# A nanobody against a CGNR zinc finger protein

The target is a zinc finger CGNR domain-containing protein from Paenibacillus.

Target sequence: METLWSDFLNSEWHDWRRSGRSEDRLEKLTWQQWFLNHWQLTAPVPMPVEEVLAMRHFRERLHALAVKLAGGGQMEEADWQMLNEHLVQDPVTRRLSGEPGDIRLQYVPVTEDWRHVRAEIAASFSETLLHGETSRIRLCDNPDCRWFFYDDTRNRTKKYCEDKTCGNLMKVRRFRARKKAGADPSEQ

Starting nanobody, numbered sequentially along the chain: QVQLVESGGGLVQPGGSLRLSCAASGFTFEFYSMNWVRQPPGKGLEWVSAIIFFSDITYYADSVEGRFTIIRDNDKKMVYLQMTSLKTEDTAVYYCARVSSQSGFGPEFVFTPEGQGTQVTVSS

Folding the sequences together gives this model.
């Protein structure tokens, strides 16, 4: 399942085909525009230099937490404090909006900046912790990919970010490894 | 309504050059990785090249690396395949294909063409 926090973590891209290439997409204007548009967020683009540094720092800390949880580790007080650090920096106002017969209480951010974006990312991860299961926080089983995803399958059976790509690649790698080791039954 | 329209194919001699074009409409072009795939006579689809979204990163099949160049123009919603040093083995119908995922390219990926393709024939 695609989530705001996993798309954020995946802004650091690694070539899943083992070329050794990697790319920090967080710095790229096209990625910033895609990310904000896709998640219906608003913030200044191109991202200001101080915000790039802050986003990278948050990505690093959230990445370490996600890796720990994907590996079966537990939340610690420092982890809650890190998430709260970003959540409390996003004050909201309340207003009624809509039309007679369909009025809503809205929570509107005071500013539309990258602090709000970080708060929304932290809130997305917190929803996973509160209403999901941490065992569903997954890293792609292709070690060269390093892509995070949330496993929304009924039996938690998803091993790869995409079965059509990393799944197929790993099937081919396993087949070639068995054939090289002489496990080919067709040689009788 | 998604449309991909390939053009620029033709008959060329071995060693020749050709530039294919793919015009895209009906989707937010810059948010997709673009691929070229080809179907040689009597064979299935084989992957040729990719240019992934958010970057200038390109990939090529081993058989075409060094000879072909994929180029995208987000303003015109176009992707191109510049082919040089053409060989008879390059004879195929060429298709462009869009993918929204980071890993939707390469010989292991299963493509479904959305356009009619453009014929490239390399012969003496």
């Amino acid at each position: 399942m695609e989530t705001l926090w996993s798309d954020f973590l995946n802004s650091e891209w690694h070539d899943w085909r083992r070329s050794g290439r990697s790319e920090d997409r967080l710095e790229k204007l096209t990625w910033q525009q895609w990310f904000l548009n896709h998640w219906q967020l608003t913030a200044p683009v191109p991202m200001p230099v101080e915000e790039v540094l802050a986003m990278r720092h948050f990505r690093e800390r959230l990445h370490a937490l996600a890796v720990k949880l994907a590996g079966g580790g537990q939340m610690e007080e420092a982890d809650w404090q890190m998430l709260n650090e970003h959540l409390v920096q996003d004050p909201v106002t309340r207003r009624l909006s809509g039309e007679p017969g369909d009025i809503r209480l809205q929570y509107v951010p005071v500013t539309e900046d990258w602090r709000h974006v970080r708060a929304e990312i932290a809130a997305s991860f917190s929803e996973t912790l509160l209403h999901g299961e941490t065992s569903r926080i997954r890293l792609c089983d292709n070690p060269d990919c390093r892509w995070f995803f949330y496993d929304d399958t009924r039996n938690r059976t998803k091993k790869y970010c995409e079965d059509k790509t990393c799944g197929n690649l790993m099937k081919v790698r396993r087949f070639r490894a068995r054939k090289k080791a002489g496990a080919d039954p067709s040689e009788q | 309504q998604v449309q991909l329209v390939e053009s620029g194919g033709g008959l060329v001699q071995p060693g020749g050059s050709l530039r294919l074009s793919c015009a895209a409409s009906g989707f937010t072009f810059e948010f997709y990785s673009m691929n070229w795939v080809r179907q040689p006579p009597g064979k299935g689809l084989e992957w040729v090249s990719a240019i992934i979204f958010f970057s200038d990163i390109t990939y090529y099949a081993d058989s075409v690396e060094g000879r072909f160049t994929i180029i995208r123009d987000n303003d015109k919603k176009m992707v191109y395949l510049q082919m040089t040093s053409l060989k008879t083995e390059d004879t195929a119908v060429y298709y462009c294909a869009r993918v929204s995922s980071q890993s939707g390219f390469g010989p292991e990926f299963v493509f479904t063409p959305e356009g009619q393709g453009t014929q490239v024939t390399v012969s003496s």

None of these binders has been made or assayed, so every structure and every effect on binding is a prediction.

## CDR2 and the target's strands

The first variant carries Y59->N, at the end of the binder's CDR2, and computed binding stays about level. The tyrosine hydrogen-bonds to target D15 and rests against both D15 and R21. Asparagine bonds to target R21 instead, as does the backbone of binder T58, while binder Q102 and F105 lose their packing on target W13 and R17, respectively. The new polar contacts may roughly offset the losses. The starting design remains the running best.

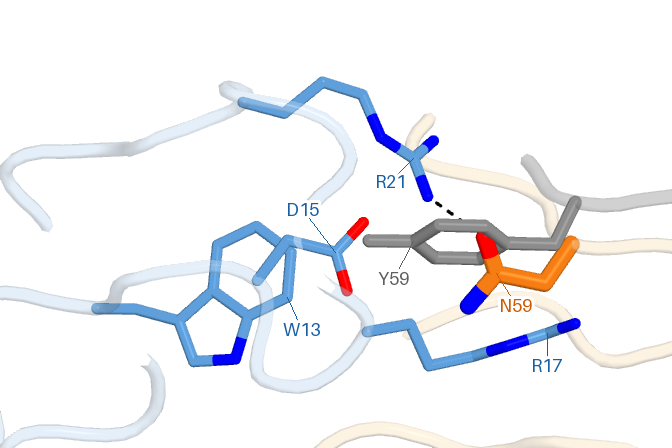
Y59->N is shown with the old side chain in gray, the new one in orange, and target W13, D15, R17 and R21 in blue. The close-ups each come from a single predicted structure, whose polar contacts are dashed; the text counts only contacts that most of the models share.

With I57->F, also in CDR2, computed binding goes up. Both side chains lie against W13 and E23 on the target's strands, but a broad aromatic ring plausibly covers this surface better than a branched aliphatic group. CDR3 gains contacts too: the backbone of Q102 hydrogen-bonds to target W13, and binder P107 settles against target R17. The mutation is carried forward in the running best.

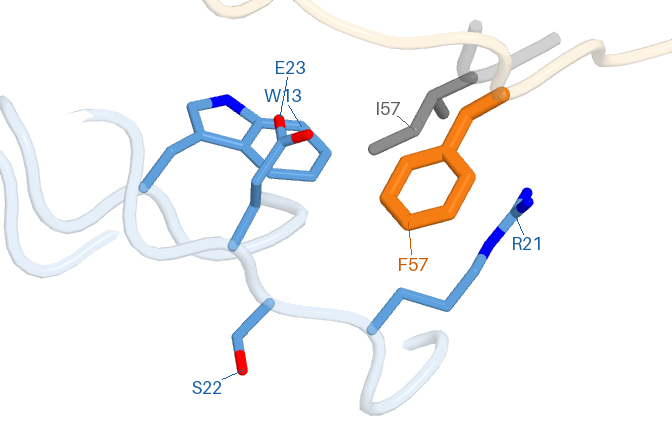
I57->F is shown beside target W13, R21, S22 and E23.

S55->K, in the same loop, sends computed binding sharply down. The serine only grazes target E23, and with lysine the binder cannot be placed on the target with confidence. An acidic neighbor might seem to invite a positive charge, but target K28 is also close, so repulsion or crowding could be responsible. Serine stays.

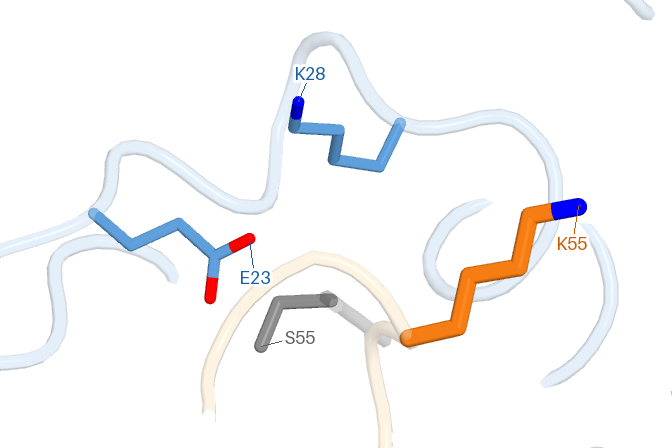
S55->K is shown near target E23 and K28.

## CDR3 and the surface around target W13 and W147

When G104->M adds a side chain in the middle of CDR3, computed binding goes down. Glycine makes only glancing contact with target W16 and T165, whereas methionine packs against target E162 and T165. Its neighbors in the loop pay for this: S101 loses a hydrogen bond to target E162, Q102 its backbone bond to target W13, and S103 its contact with target W16. The added bulk seems to displace the loop, and the running best keeps glycine.

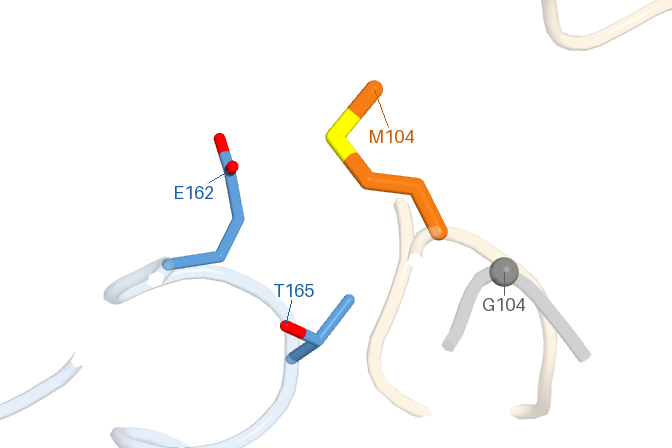
G104->M is shown with target E162 and T165.

Q102->T, earlier in CDR3, brings computed binding down a long way. The glutamine hydrogen-bonds to target W13 through both backbone and side chain, and lies against target W13 and W147. The threonine variant has no reliable bound arrangement. Although still polar, threonine is shorter and branches close to the backbone, so it probably cannot reach the same partners. The mutation is dropped.

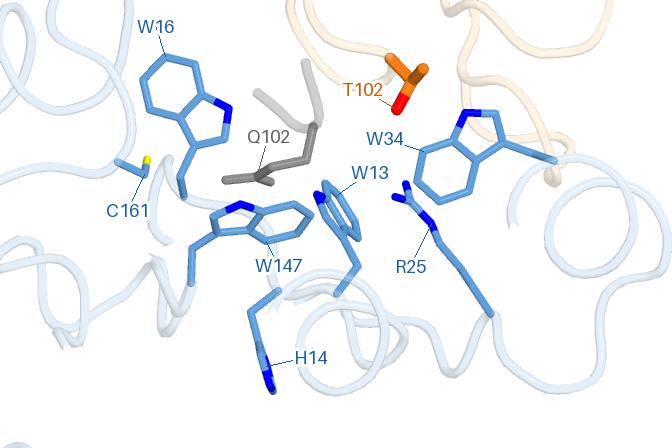
Q102->T is laid onto the earlier design's pose, among target W13, W16, R25, W34 and W147.

Farther along the loop comes P107->E, and computed binding goes down. Proline rests against target R17, and although glutamate could in principle pair with that arginine, the modelled complex is too uncertain to show such a bond. Proline's restraint on the backbone may matter more than an extra charge, especially as binder E108 already forms a salt bridge with R17 in the starting design. Proline is retained.

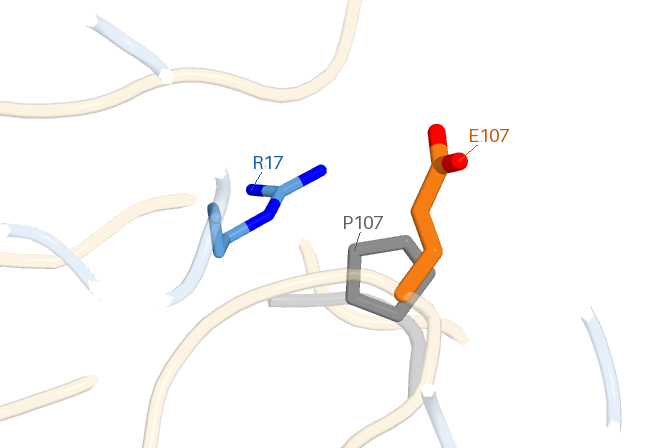
P107->E is shown next to target R17.

With Q102->S, computed binding goes down steeply. No dependable pose emerges to replace the glutamine's hydrogen bonding to target W13 and its packing on target W13 and W147. Serine is unbranched, so threonine's branching is unlikely to be the whole explanation at this position. Lack of reach would account for both results, and glutamine stays.

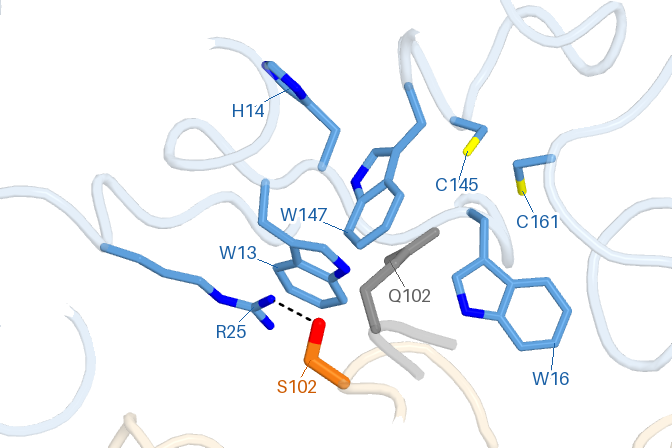
Q102->S is shown among target W13, W16, R25, C145, W147 and C161.

Q102->G removes the side chain altogether, and computed binding again goes far down. Glycine could in principle keep a backbone bond to target W13, but it has nothing to lay against that ring or target W147, and the binder's position becomes uncertain. The replacements together suggest that this site needs glutamine's length, perhaps along with its amide tip. The running best is unchanged.

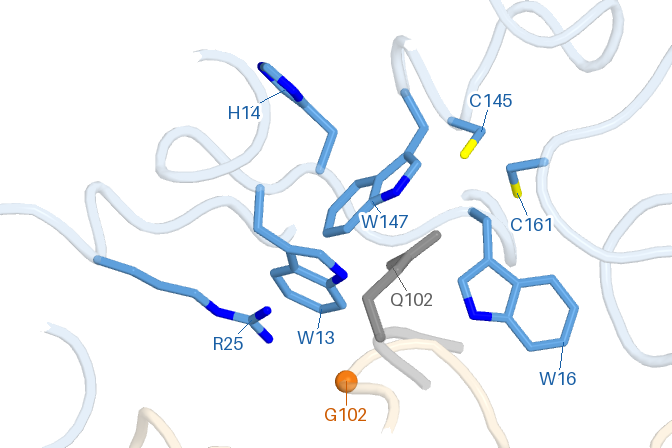
Q102->G is shown with target W13, H14, W16, R25 and W147.

## CDR2 from the target's W31 helix to its D15 loop

Back in CDR2, F54->T makes computed binding go up. Phenylalanine lies across target R25, T30, W31 and W34, while the smaller threonine hydrogen-bonds to target E23 and touches target K28. The adjacent binder residue, F53, now packs against target T30 and W31. The loop appears to gain a polar bond while handing part of the nonpolar surface to a neighboring ring, so a residue with broad contacts need not be the best occupant of its position. The running best is now I57->F + F54->T.

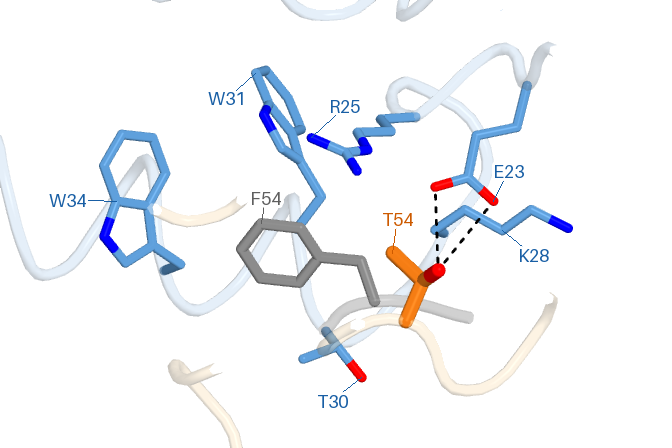
F54->T is shown with target E23, R25, K28, T30, W31 and W34.

Next door, F53->P takes computed binding down by a wide margin. The ring that lay on target T30 and W31 is gone, and the variant yields no trustworthy complex. Proline also restricts the backbone and removes its amide hydrogen, so a distorted CDR2 may compound the lost packing. Phenylalanine is kept.

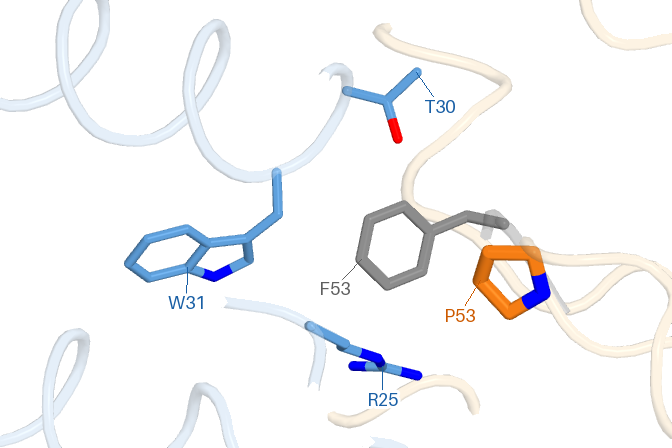
F53->P is shown beside target R25, T30 and W31.

For Y59->L, computed binding goes down heavily. Tyrosine hydrogen-bonds to target D15 and packs against D15 and R21, whereas the leucine variant cannot be confidently positioned. Leucine offers these charged residues no polar group, which may explain why it fares so differently from asparagine. It is not carried forward.

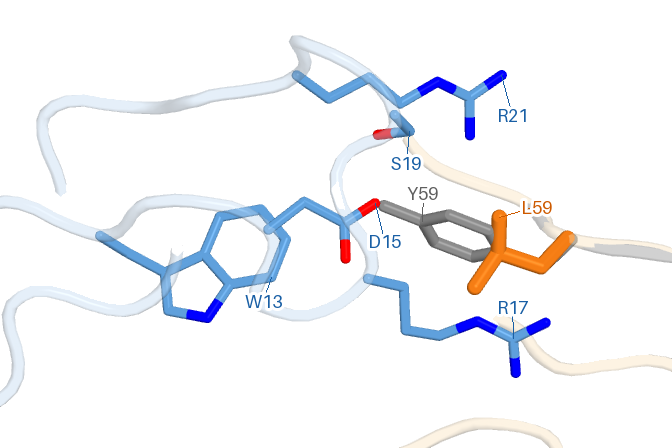
Y59->L is laid onto the earlier design's pose, near target W13, D15, R17, S19 and R21.

Y59->S puts a small polar residue at the same position, and computed binding goes far down as well. Serine hydrogen-bonds to target R17 but gives up the tyrosine's contacts with target D15 and R21. Polarity alone therefore seems insufficient, and what tyrosine and asparagine share is contact with R21. The comparison is imperfect, because asparagine was tried before positions 54 and 57 changed. Tyrosine remains in the running best.

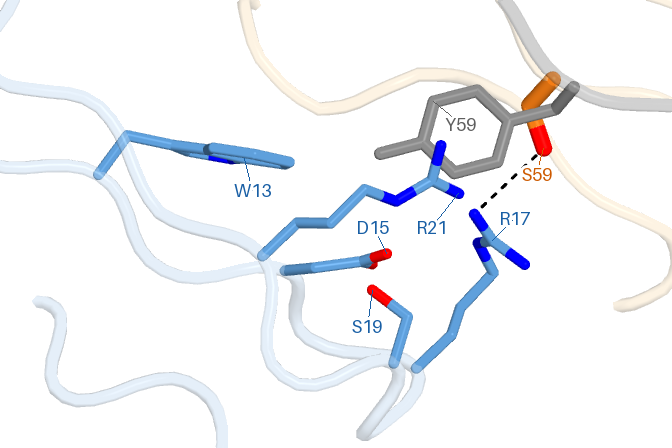
Y59->S is shown with target D15, R17, S19 and R21.

## CDR3 beside target W16

The CDR3 mutation S103->H moves computed binding up. In the running best, serine only brushes target W13 and W16. Histidine hydrogen-bonds to W13 and packs against target W16, W147 and T165, and binder Q102 gains a backbone hydrogen bond to target R25 and a side-chain bond to target W31. Being both aromatic and polar, imidazole plausibly suits a space bordered by tryptophans that serine leaves underfilled. The running best becomes I57->F + F54->T + S103->H.

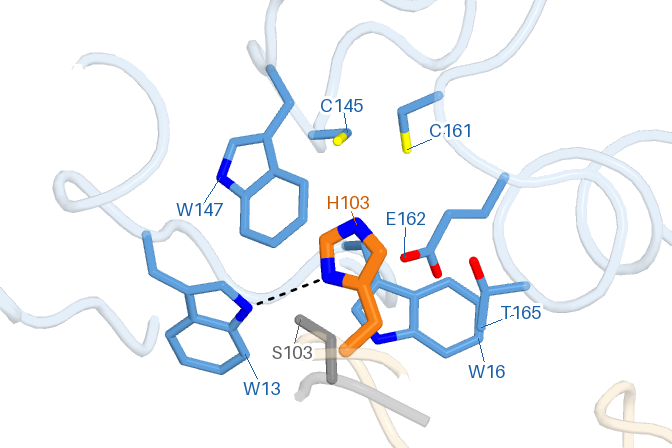
S103->H is shown among target W13, W16, W147, E162 and T165.

## CDR1 and CDR2 along the target's W34 helix

With F53->M in CDR2, computed binding goes down. The phenylalanine by now spans target T30, W31 and W34, but methionine keeps only the contact with W34, and binder Q102 loses its hydrogen bond to target W31. A flexible nonpolar chain seems to be only a partial substitute for a flat ring on this helix. F53 stays.

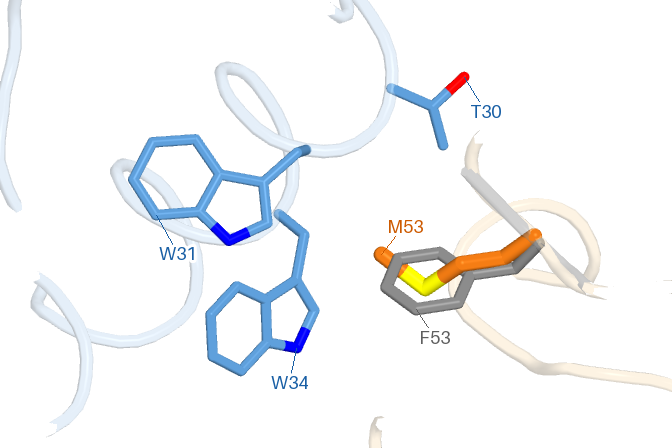
F53->M is shown against target T30, W31 and W34.

E30->Q, in the binder's CDR1, leaves computed binding essentially unchanged. Glutamate skims target T30, and glutamine sits more closely against it. Neither the charge nor the closer contact appears to count for much here, and the running best retains glutamate.

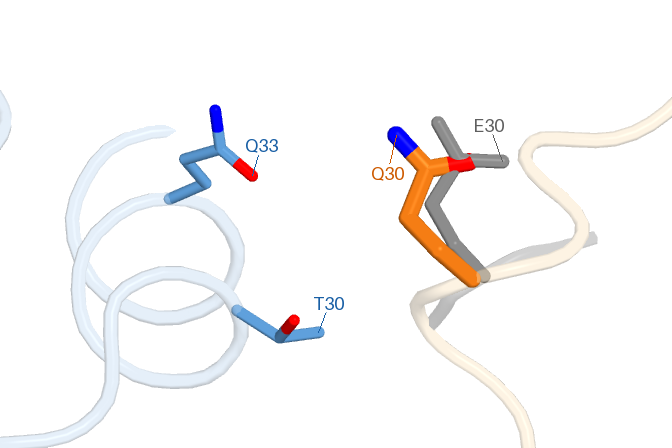
E30->Q is shown near target T30 and Q33.

At the next binder position, F31->V drives computed binding sharply down. Phenylalanine stretches over target Q33, W34 and N37, while valine reaches only W34. CDR3 changes as well: F105 gains contact with target W13 and E108 with target W16, but Q102 and H103 lose their hydrogen bonds to target W31 and W13, respectively. The CDR1 ring may thus help set the angle at which the whole binder meets the target. Valine is not adopted.

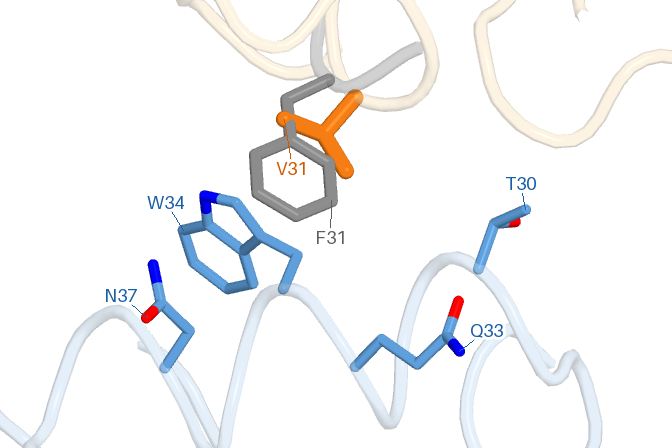
F31->V is shown with target T30, Q33, W34 and N37.

## The whole interface

The best design overall is I57->F + F54->T + S103->H. Its computed binding is far above that of the starting design, and its interface is predicted with confidence.

Final sequence: QVQLVESGGGLVQPGGSLRLSCAASGFTFEFYSMNWVRQPPGKGLEWVSAIIFTSDFTYYADSVEGRFTIIRDNDKKMVYLQMTSLKTEDTAVYYCARVSSQHGFGPEFVFTPEGQGTQVTVSS

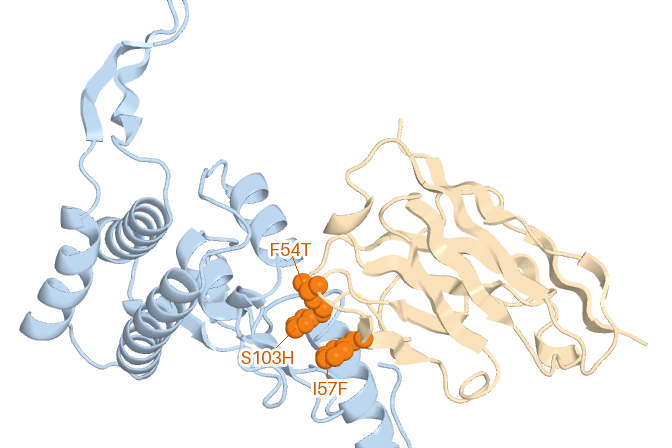
The whole final complex is shown with the target in pale blue, the binder in pale orange, and the side chains that differ from the start as orange spheres.

The predictions favor a binder that meets this target's tryptophans with rings and well-placed hydrogen bonds. Phenylalanines at binder positions 31 and 53 cover the helix around target W34, and another at 57 lies on target W13. Position 54 does better with the small, polar threonine, which in the final complex bonds to target E23 and R25. At 59, tyrosine engages target D15 and R21, with asparagine a comparable option in the starting design.

In CDR3, the favored pair is glutamine at 102, which ends up reaching target R25, W31, W34 and W147, and histidine at 103, among target W13, W16 and W147. Binder F105, E108 and F109 extend the interface over the target's W16 loop and its K164 to V172 stretch, though no variant tests them.

The predictions argue against shortening binder Q102, replacing the rings at 31 or 53, or putting leucine or serine at 59. They also favor leaving S55, G104 and P107 in place, since the bulk or charge tried at these positions lowers computed binding even when a plausible partner lies close by.